# A Helical Minibinder against FtsK/SpoIIIE

A tryptophan sits in a loop near the start of the target chain, among acidic side chains and small nonpolar patches. It marks the site studied here, on the cell division protein FtsK/SpoIIIE from Actinomycetota, of which this sequence may be one domain.

Target sequence: MSLLEFWPDYGPGPLLTEDGKPADLQSLGLSGELVEELECWNGQYAEEKIPVDGNGDSAWLGEGRSLLLRTRDALACDVEVVVTEPWWGEDPT

Starting binder, 70 residues: SPNKAMQTHDFKKFLRKVLIKIELKLKKEFAEKNPGDPEAIERFKKFLQEIVHIIIEILVDIFEKILEAQ

Modelled complex:
């Protein structure tokens, strides 16, 4: 069982390995289109997007939720993606 | 070790959440004091992002060194 975390930030992302390093998206068996969407979406990250002081950017957060679910569907069944913040539409780990 | 890397990542996330609140307050106050100067506001936002990044890197590095001493 491999574990990834969905954690957008400046720099490469939004998937991290267990030690908090960016996962190599090209090596995960995802389509090139999905990889580009993940990278483009993560590249839009800014502190104002995250709802730590207010509502954040609801459109960006919603798109992130959609990408999270699509990524889980595309990954091998022995790869798990978790969230550790409450704003991705599910209870955090 | 993997456990120390996980602890380091958790510490970084904690720092980021704390610092993001401070950063957003400072960005808002600067924009309020400098209305009509969007270039100054953008330069300040970028400067603050760089400072927060540096602070997180330094504190994470210190945290890692403390863990390695265990």
């Amino acid at each position: 069982m491999s574990l990834l975390e969905f954690w957008p930030d400046y720099g490469p992302g939004p998937l991290l390995t267990e030690d908090g390093k960016p996962a190599d998206l090209q090596s995960l068996g995802l389509s090139g289109e999905l990889v580009e969407e993940l990278e483009c979406w993560n590249g839009q990250y800014a502190e104002e997007k995250i709802p730590v002081d207010g509502n954040g950017d609801s459109a960006w957060l919603g798109e992130g939720r959609s990408l999270l679910l699509r990524t889980r569907d595309a990954l091998a069944c022995d790869v798990e993606v978790v969230v550790t913040e409450p704003w991705w539409g599910e209870d955090p780990t | 070790s993997p456990n120390k890397a996980m602890q380091t990542h958790d510490f970084k996330k904690f720092l980021r959440k704390v610092l993001i609140k401070i950063e957003l307050k400072l960005k808002k106050e600067f924009a309020e004091k400098n209305p009509g100067d969007p270039e100054a506001i953008e330069r300040f936002k970028k400067f603050l992002q760089e400072i927060v990044h540096i602070i997180i890197e330094i504190l994470v590095d210190i945290f890692e060194k403390i863990l390695e001493a265990q």

All structures and outcomes were computed rather than measured, with each mutation's effect inferred from a predicted interface. Every round mutated the best binder so far, called the reference, and was compared with it.

At the start, the binder's first helix ran from A5, beside the target's D19, past the tryptophan, W7, to K27, which paired with the target's E48. From the second helix, Q49 reached the target's Y10.

## The middle of the first helix

Round 1 combined A5S, R16I and K21Y, and predicted binding moved downward. The variant could not be placed reliably on the target. Binder R16 had lain against the target's W7, formed a salt bridge with D9, and hydrogen-bonded to Y45 and the P8 backbone. Isoleucine cannot supply those polar bonds, a plausible cause, although the changes to A5, against target D19, and K21, grazing target V52, may have contributed.

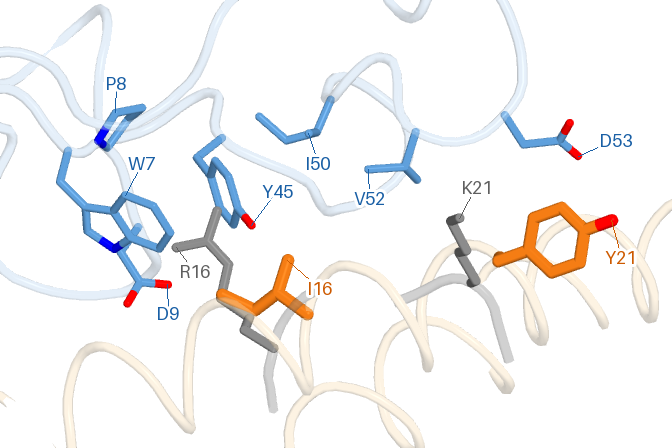
R16I and K21Y (old side chains gray, new ones orange) with target residues in blue, including W7, D9, Y45 and V52. Throughout, dashed lines are the polar contacts of just the one model drawn; the description keeps to bonds found in a majority of the models.

Round 2 made R16D alone, which was computed to be unfavorable, again with no dependable pose. Aspartate is too short to reproduce arginine's contacts and would bring negative charge toward the target's D9. This suggested that the position needed a long, positive hydrogen-bond donor.

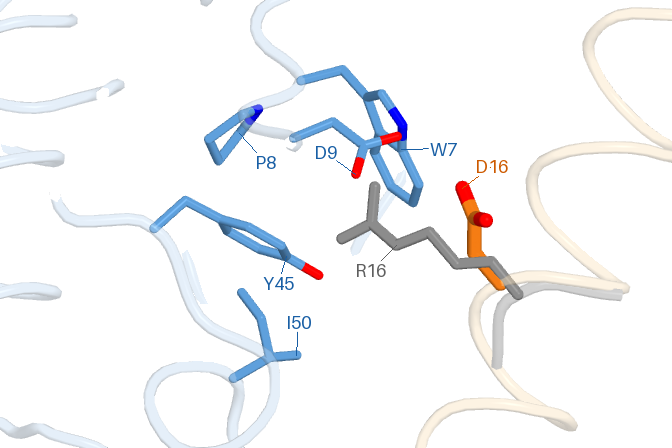
R16D laid onto the earlier pose, near target W7, P8, D9 and Y45.

Round 3 brought K12H, I20P and K21R, and the predicted consequence was weakened binding. The arrangement of the chains became uncertain. The binder's lysines had only brushed the target's D9 and V52, whereas I20 had rested on E47 and V52. Proline disrupts helices and was the natural suspect, but it was not tested separately.

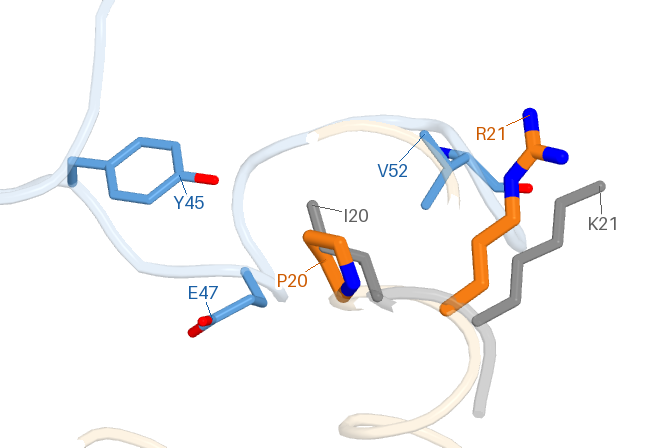
I20P and K21R laid onto the earlier pose, near target Y45, E47 and V52.

## The ends of the first helix

In round 4, the P2R variant gained predicted affinity and became the reference. Proline had made no lasting contact, while arginine formed a salt bridge with the target's E18. Binder K17 also settled against target V52. Reaching an acidic loop with a positive charge probably accounted for the gain.

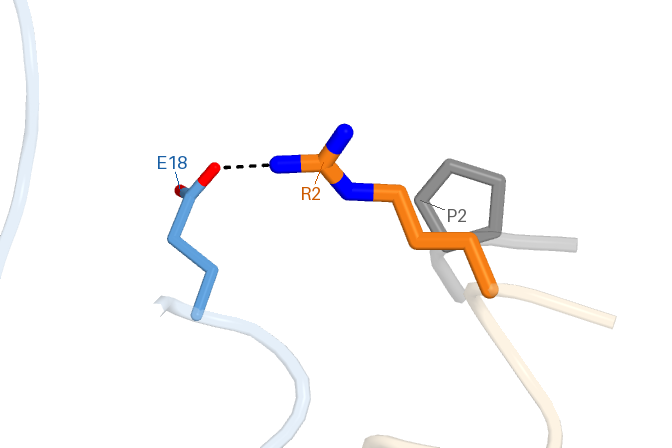
P2R beside target E18.

With A5I, in round 5, the binder likely ranked below the reference and was set aside. Isoleucine lay against the target's D19 just as alanine had, and farther along, binder I20 lost touch with target I50. The added bulk found no new partner and may have nudged the helix.

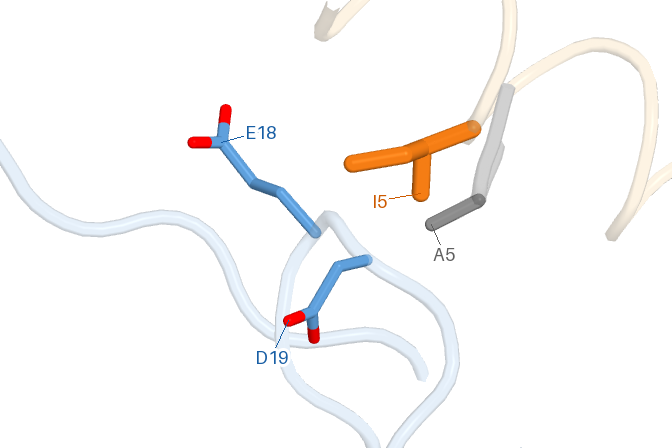
A5I beside target E18 and D19.

Round 6 had the binder take on E23I, and the expected result was improved binding. Glutamate had pressed against the target's E47, placing like charges together. Isoleucine kept the packing and presumably relieved the repulsion. Binder K45 gained a salt bridge to target E48, while K17 lost its hold on target V52 and E85. This variant became the reference.

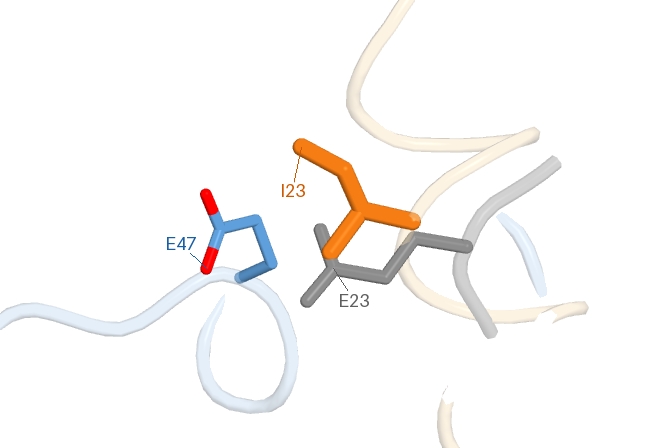
E23I beside target E47.

## The strands and the tryptophan loop

Round 7 joined H9M, K12R and K13S, and predicted binding moved upward. Histidine had hydrogen-bonded to the target's E5 and touched W7 and G20; methionine spread over L3, E5 and E18. Binder R12 met target G20, where lysine had had no steady partner. Binder K13 gave up its salt bridge with target E5, and the much smaller serine hydrogen-bonded to W7, T84 and E85.

The binder also shifted. Its R2 traded target E18 for E80, its M6 and K17 met target V82 and V52, and its K45 left target E48. No single mutation could be credited, and all three were carried forward.

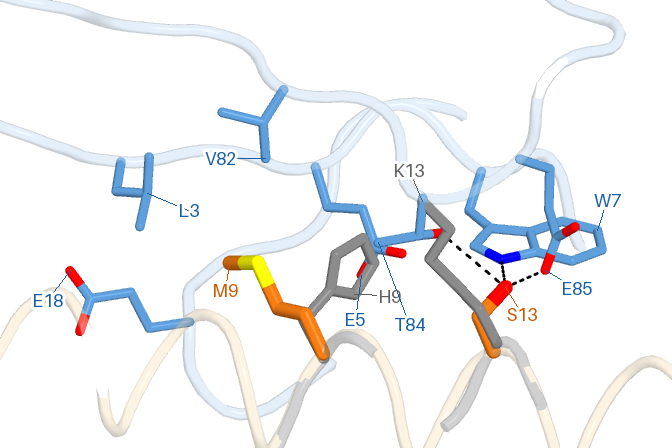
H9M and K13S, with the old binder laid onto the new pose, near target L3, E5, W7, T84 and E85.

## The flanks of the interface

Round 8 introduced Q49R, which was predicted to be strongly unfavorable. Glutamine in the binder's second helix had lain against the target's Y10; with arginine, no convincing complex emerged. The longer, charged side chain may not have fitted there, despite the target's overall acidity.

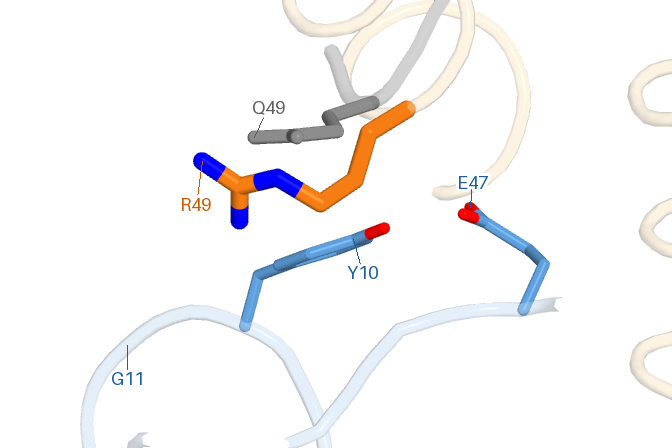
Q49R laid onto the earlier pose, near target Y10, G11 and E47.

Round 9 made L24K, and the modelled consequence was greatly weakened binding. Leucine had packed against the target's helical E47 and E48. Lysine might seem a natural partner for them, yet the variant had no reliable pose. Leucine's compact nonpolar shape apparently mattered more than an opposite charge.

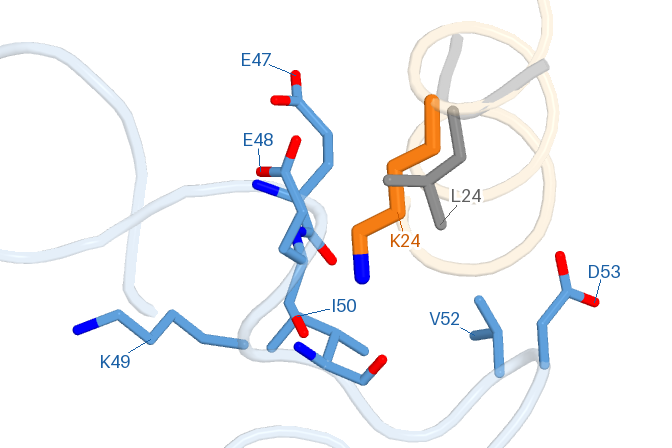
L24K laid onto the earlier pose, near target E47, E48, I50 and V52.

In round 10, the A5F variant lost predicted affinity. Alanine now only skimmed the target's L3 and E18. Phenylalanine packed against both, but binder M9 lost those same partners, and the hydrogen bond from binder S13 to target T84 moved to that residue's backbone. The ring seemed to compete with its neighbor for the same surface.

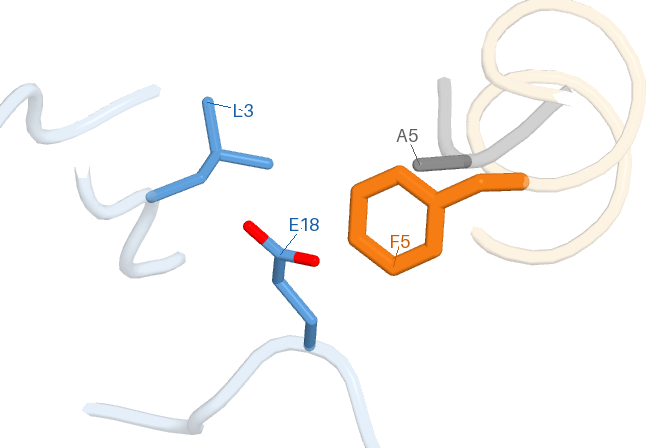
A5F beside target L3 and E18.

With L24Y, in round 11, the binder likely ranked far below the reference. Leucine's contacts with the target's E47 and E48 gave way to an unresolved pose. Together with lysine, tyrosine suggested that this spot tolerated longer, polar-tipped side chains poorly.

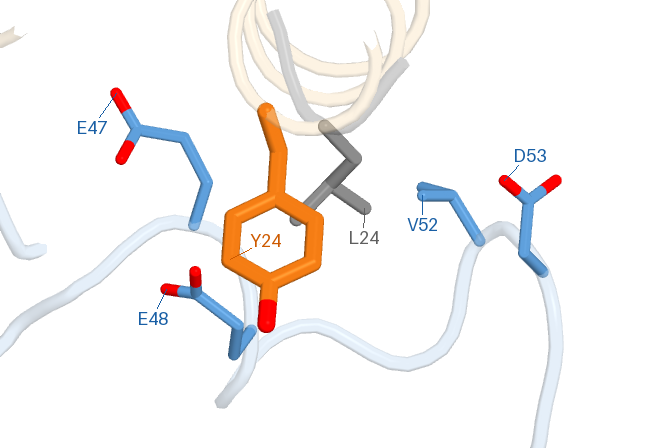
L24Y laid onto the earlier pose, near target E47, E48, V52 and D53.

## The surface around the target's V82 and T84

Round 12 gave the binder M6I, with an expected improvement in binding, and the mutation was kept. Isoleucine covered the target's V82 and T93, as methionine had, and binder R12 gained a hydrogen bond to the target's E18 backbone. A less flexible side chain may have seated the helix better, though its own contacts did not explain the gain.

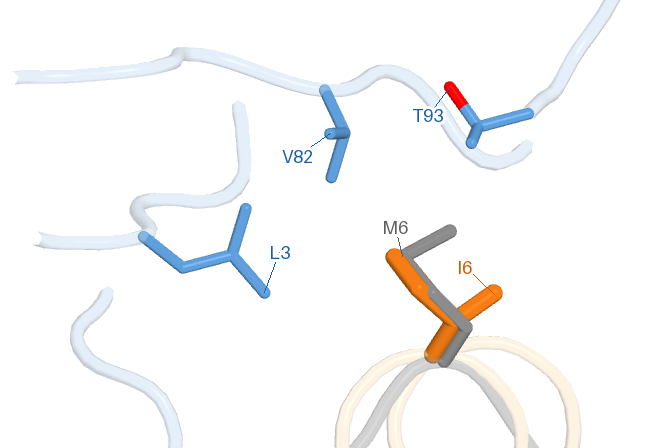
M6I near target L3, V82 and T93.

Round 13 made S13Q, and predicted binding moved sharply downward. Serine had nestled against the target's W7 and T84, hydrogen-bonding to both and to E85. With glutamine the binder shifted, leaving this residue in only glancing contact with target Y10, P12, G20 and P22. Binder A5, I6 and M9 lost packing too. Glutamine was probably too long for the niche serine had filled.

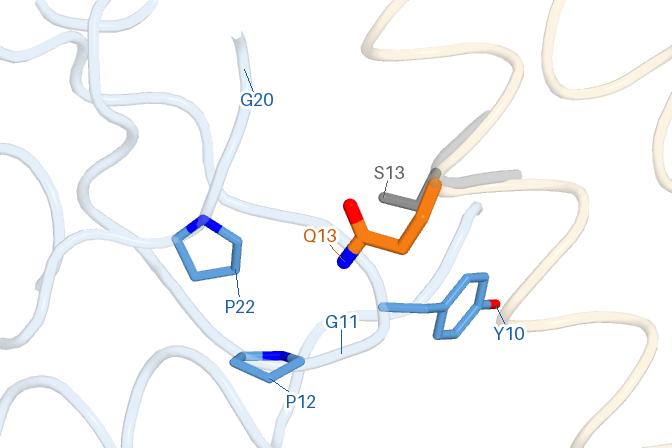
S13Q, with the old binder laid onto the new pose, near target Y10, P12, G20 and P22.

Round 14 made S13V, computed to be highly unfavorable. Valine still touched the target's T84 but had no hydroxyl for serine's hydrogen bonds. Binder R2, A5 and I6 lost their contacts with target E80, E18 and V82, although binder H53 met Y10. In this pose, position 13 appeared to need both small size and polarity.

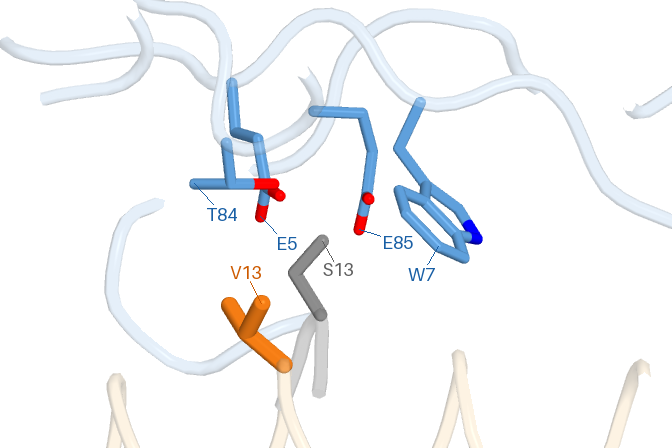
S13V among target E5, W7, T84 and E85.

## Along the edges of the site

Round 15 introduced K21E, and the predicted consequence was essentially preserved binding. Lysine had rested on the target's V52; glutamate instead sat near the like-charged D53. Neither interaction seemed to count for much, perhaps because the position was peripheral. The reference kept its lysine.

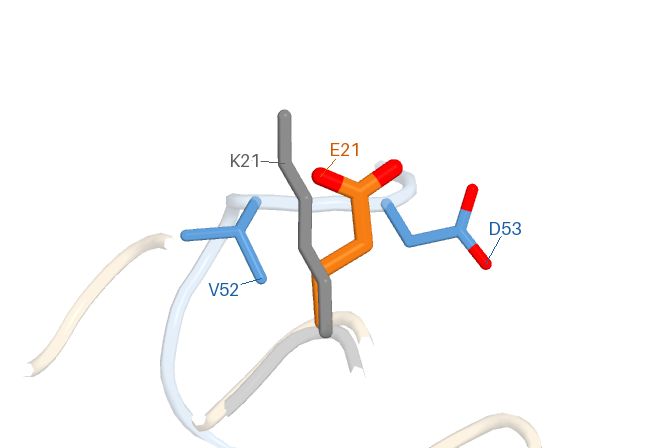
K21E near target V52 and D53.

In round 16, the Q49M variant lost predicted affinity. Methionine packed on the target's Y10 as glutamine had. Binder R16 gained a hydrogen bond to target Y45, while R12 lost its bond to the E18 backbone. These exchanges offered no clear explanation, but neither replacement at position 49 had matched glutamine.

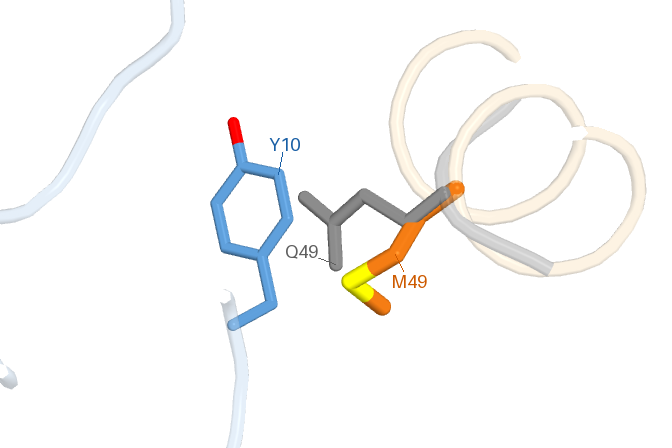
Q49M beside target Y10.

Round 17 returned to L24K, now alongside I6, and the binder likely ranked far below the reference. Leucine's packing on the target's E47 and E48 was again replaced by an uncertain pose, reinforcing the case for a nonpolar side chain there.

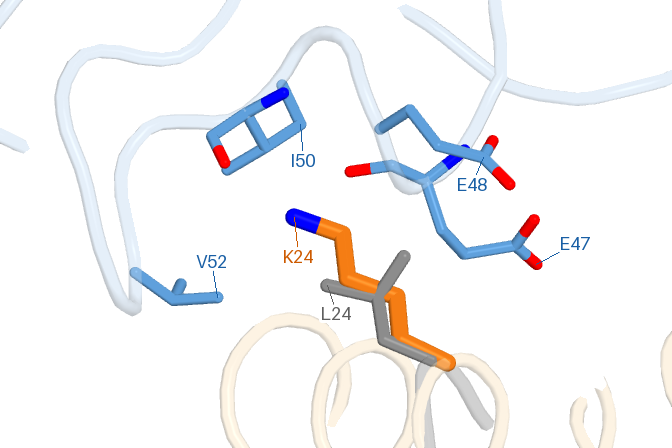
L24K laid onto the earlier pose, near target E47, E48, I50 and V52.

Round 18 had the same reference take on A5F, and the expected result was a large loss of binding. Alanine had packed on the target's E18; phenylalanine covered L3 as well. Binder M9 lost E18, and binder R12 left the target's E18 backbone and G20 for W7. New hydrogen bonds from binder S13 and R16 to the target's T84 backbone and Y45 evidently did not compensate for the displaced neighbors.

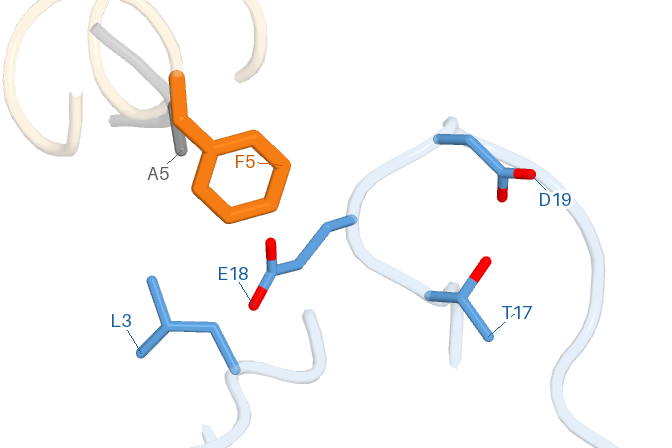
A5F near target L3, T17, E18 and D19.

## The whole interface

The best design was the round 12 reference, carrying P2R, M6I, H9M, K12R, K13S and E23I. Its interface was modelled with confidence, and its predicted binding was far better than that of the starting binder.

Final sequence: SRNKAIQTMDFRSFLRKVLIKIILKLKKEFAEKNPGDPEAIERFKKFLQEIVHIIIEILVDIFEKILEAQ

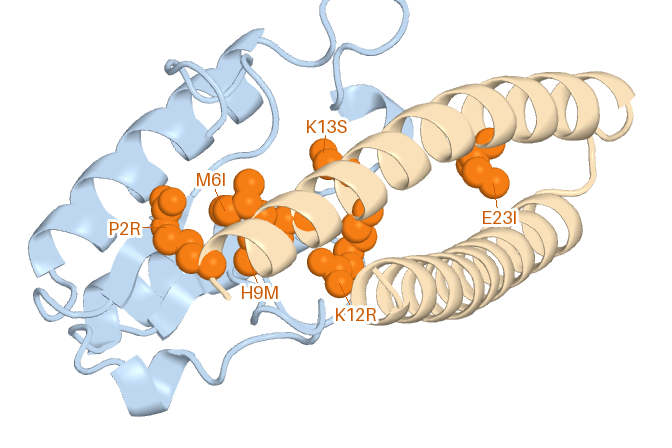
The final complex, with the target pale blue, the binder pale orange and side chains that differ from the start as orange spheres.

The predictions favored a helix centered on the target's W7, with a small hydrogen-bonding serine at binder position 13 and an arginine at 16 reaching target P8 and D9. Nonpolar side chains suited either side: binder I6 and M9 over the target's strands, and I20, I23 and L24 around its E47. Positive charges at binder positions 2, 12, 17 and 27 paired with target E80, E5, E85 and E47/E48, respectively, although only R2 was tested alone. Glutamine was preferred at binder position 49, against target Y10, while position 21 tolerated a charge reversal.

The predictions argued against bulk at binder position 5, glutamine or valine at 13, acids at 16 and 23, lysine or tyrosine at 24, arginine or methionine at 49, and probably proline within the helix. Even on this acidic target, positive charge was not favored where it displaced a well-fitting neutral side chain.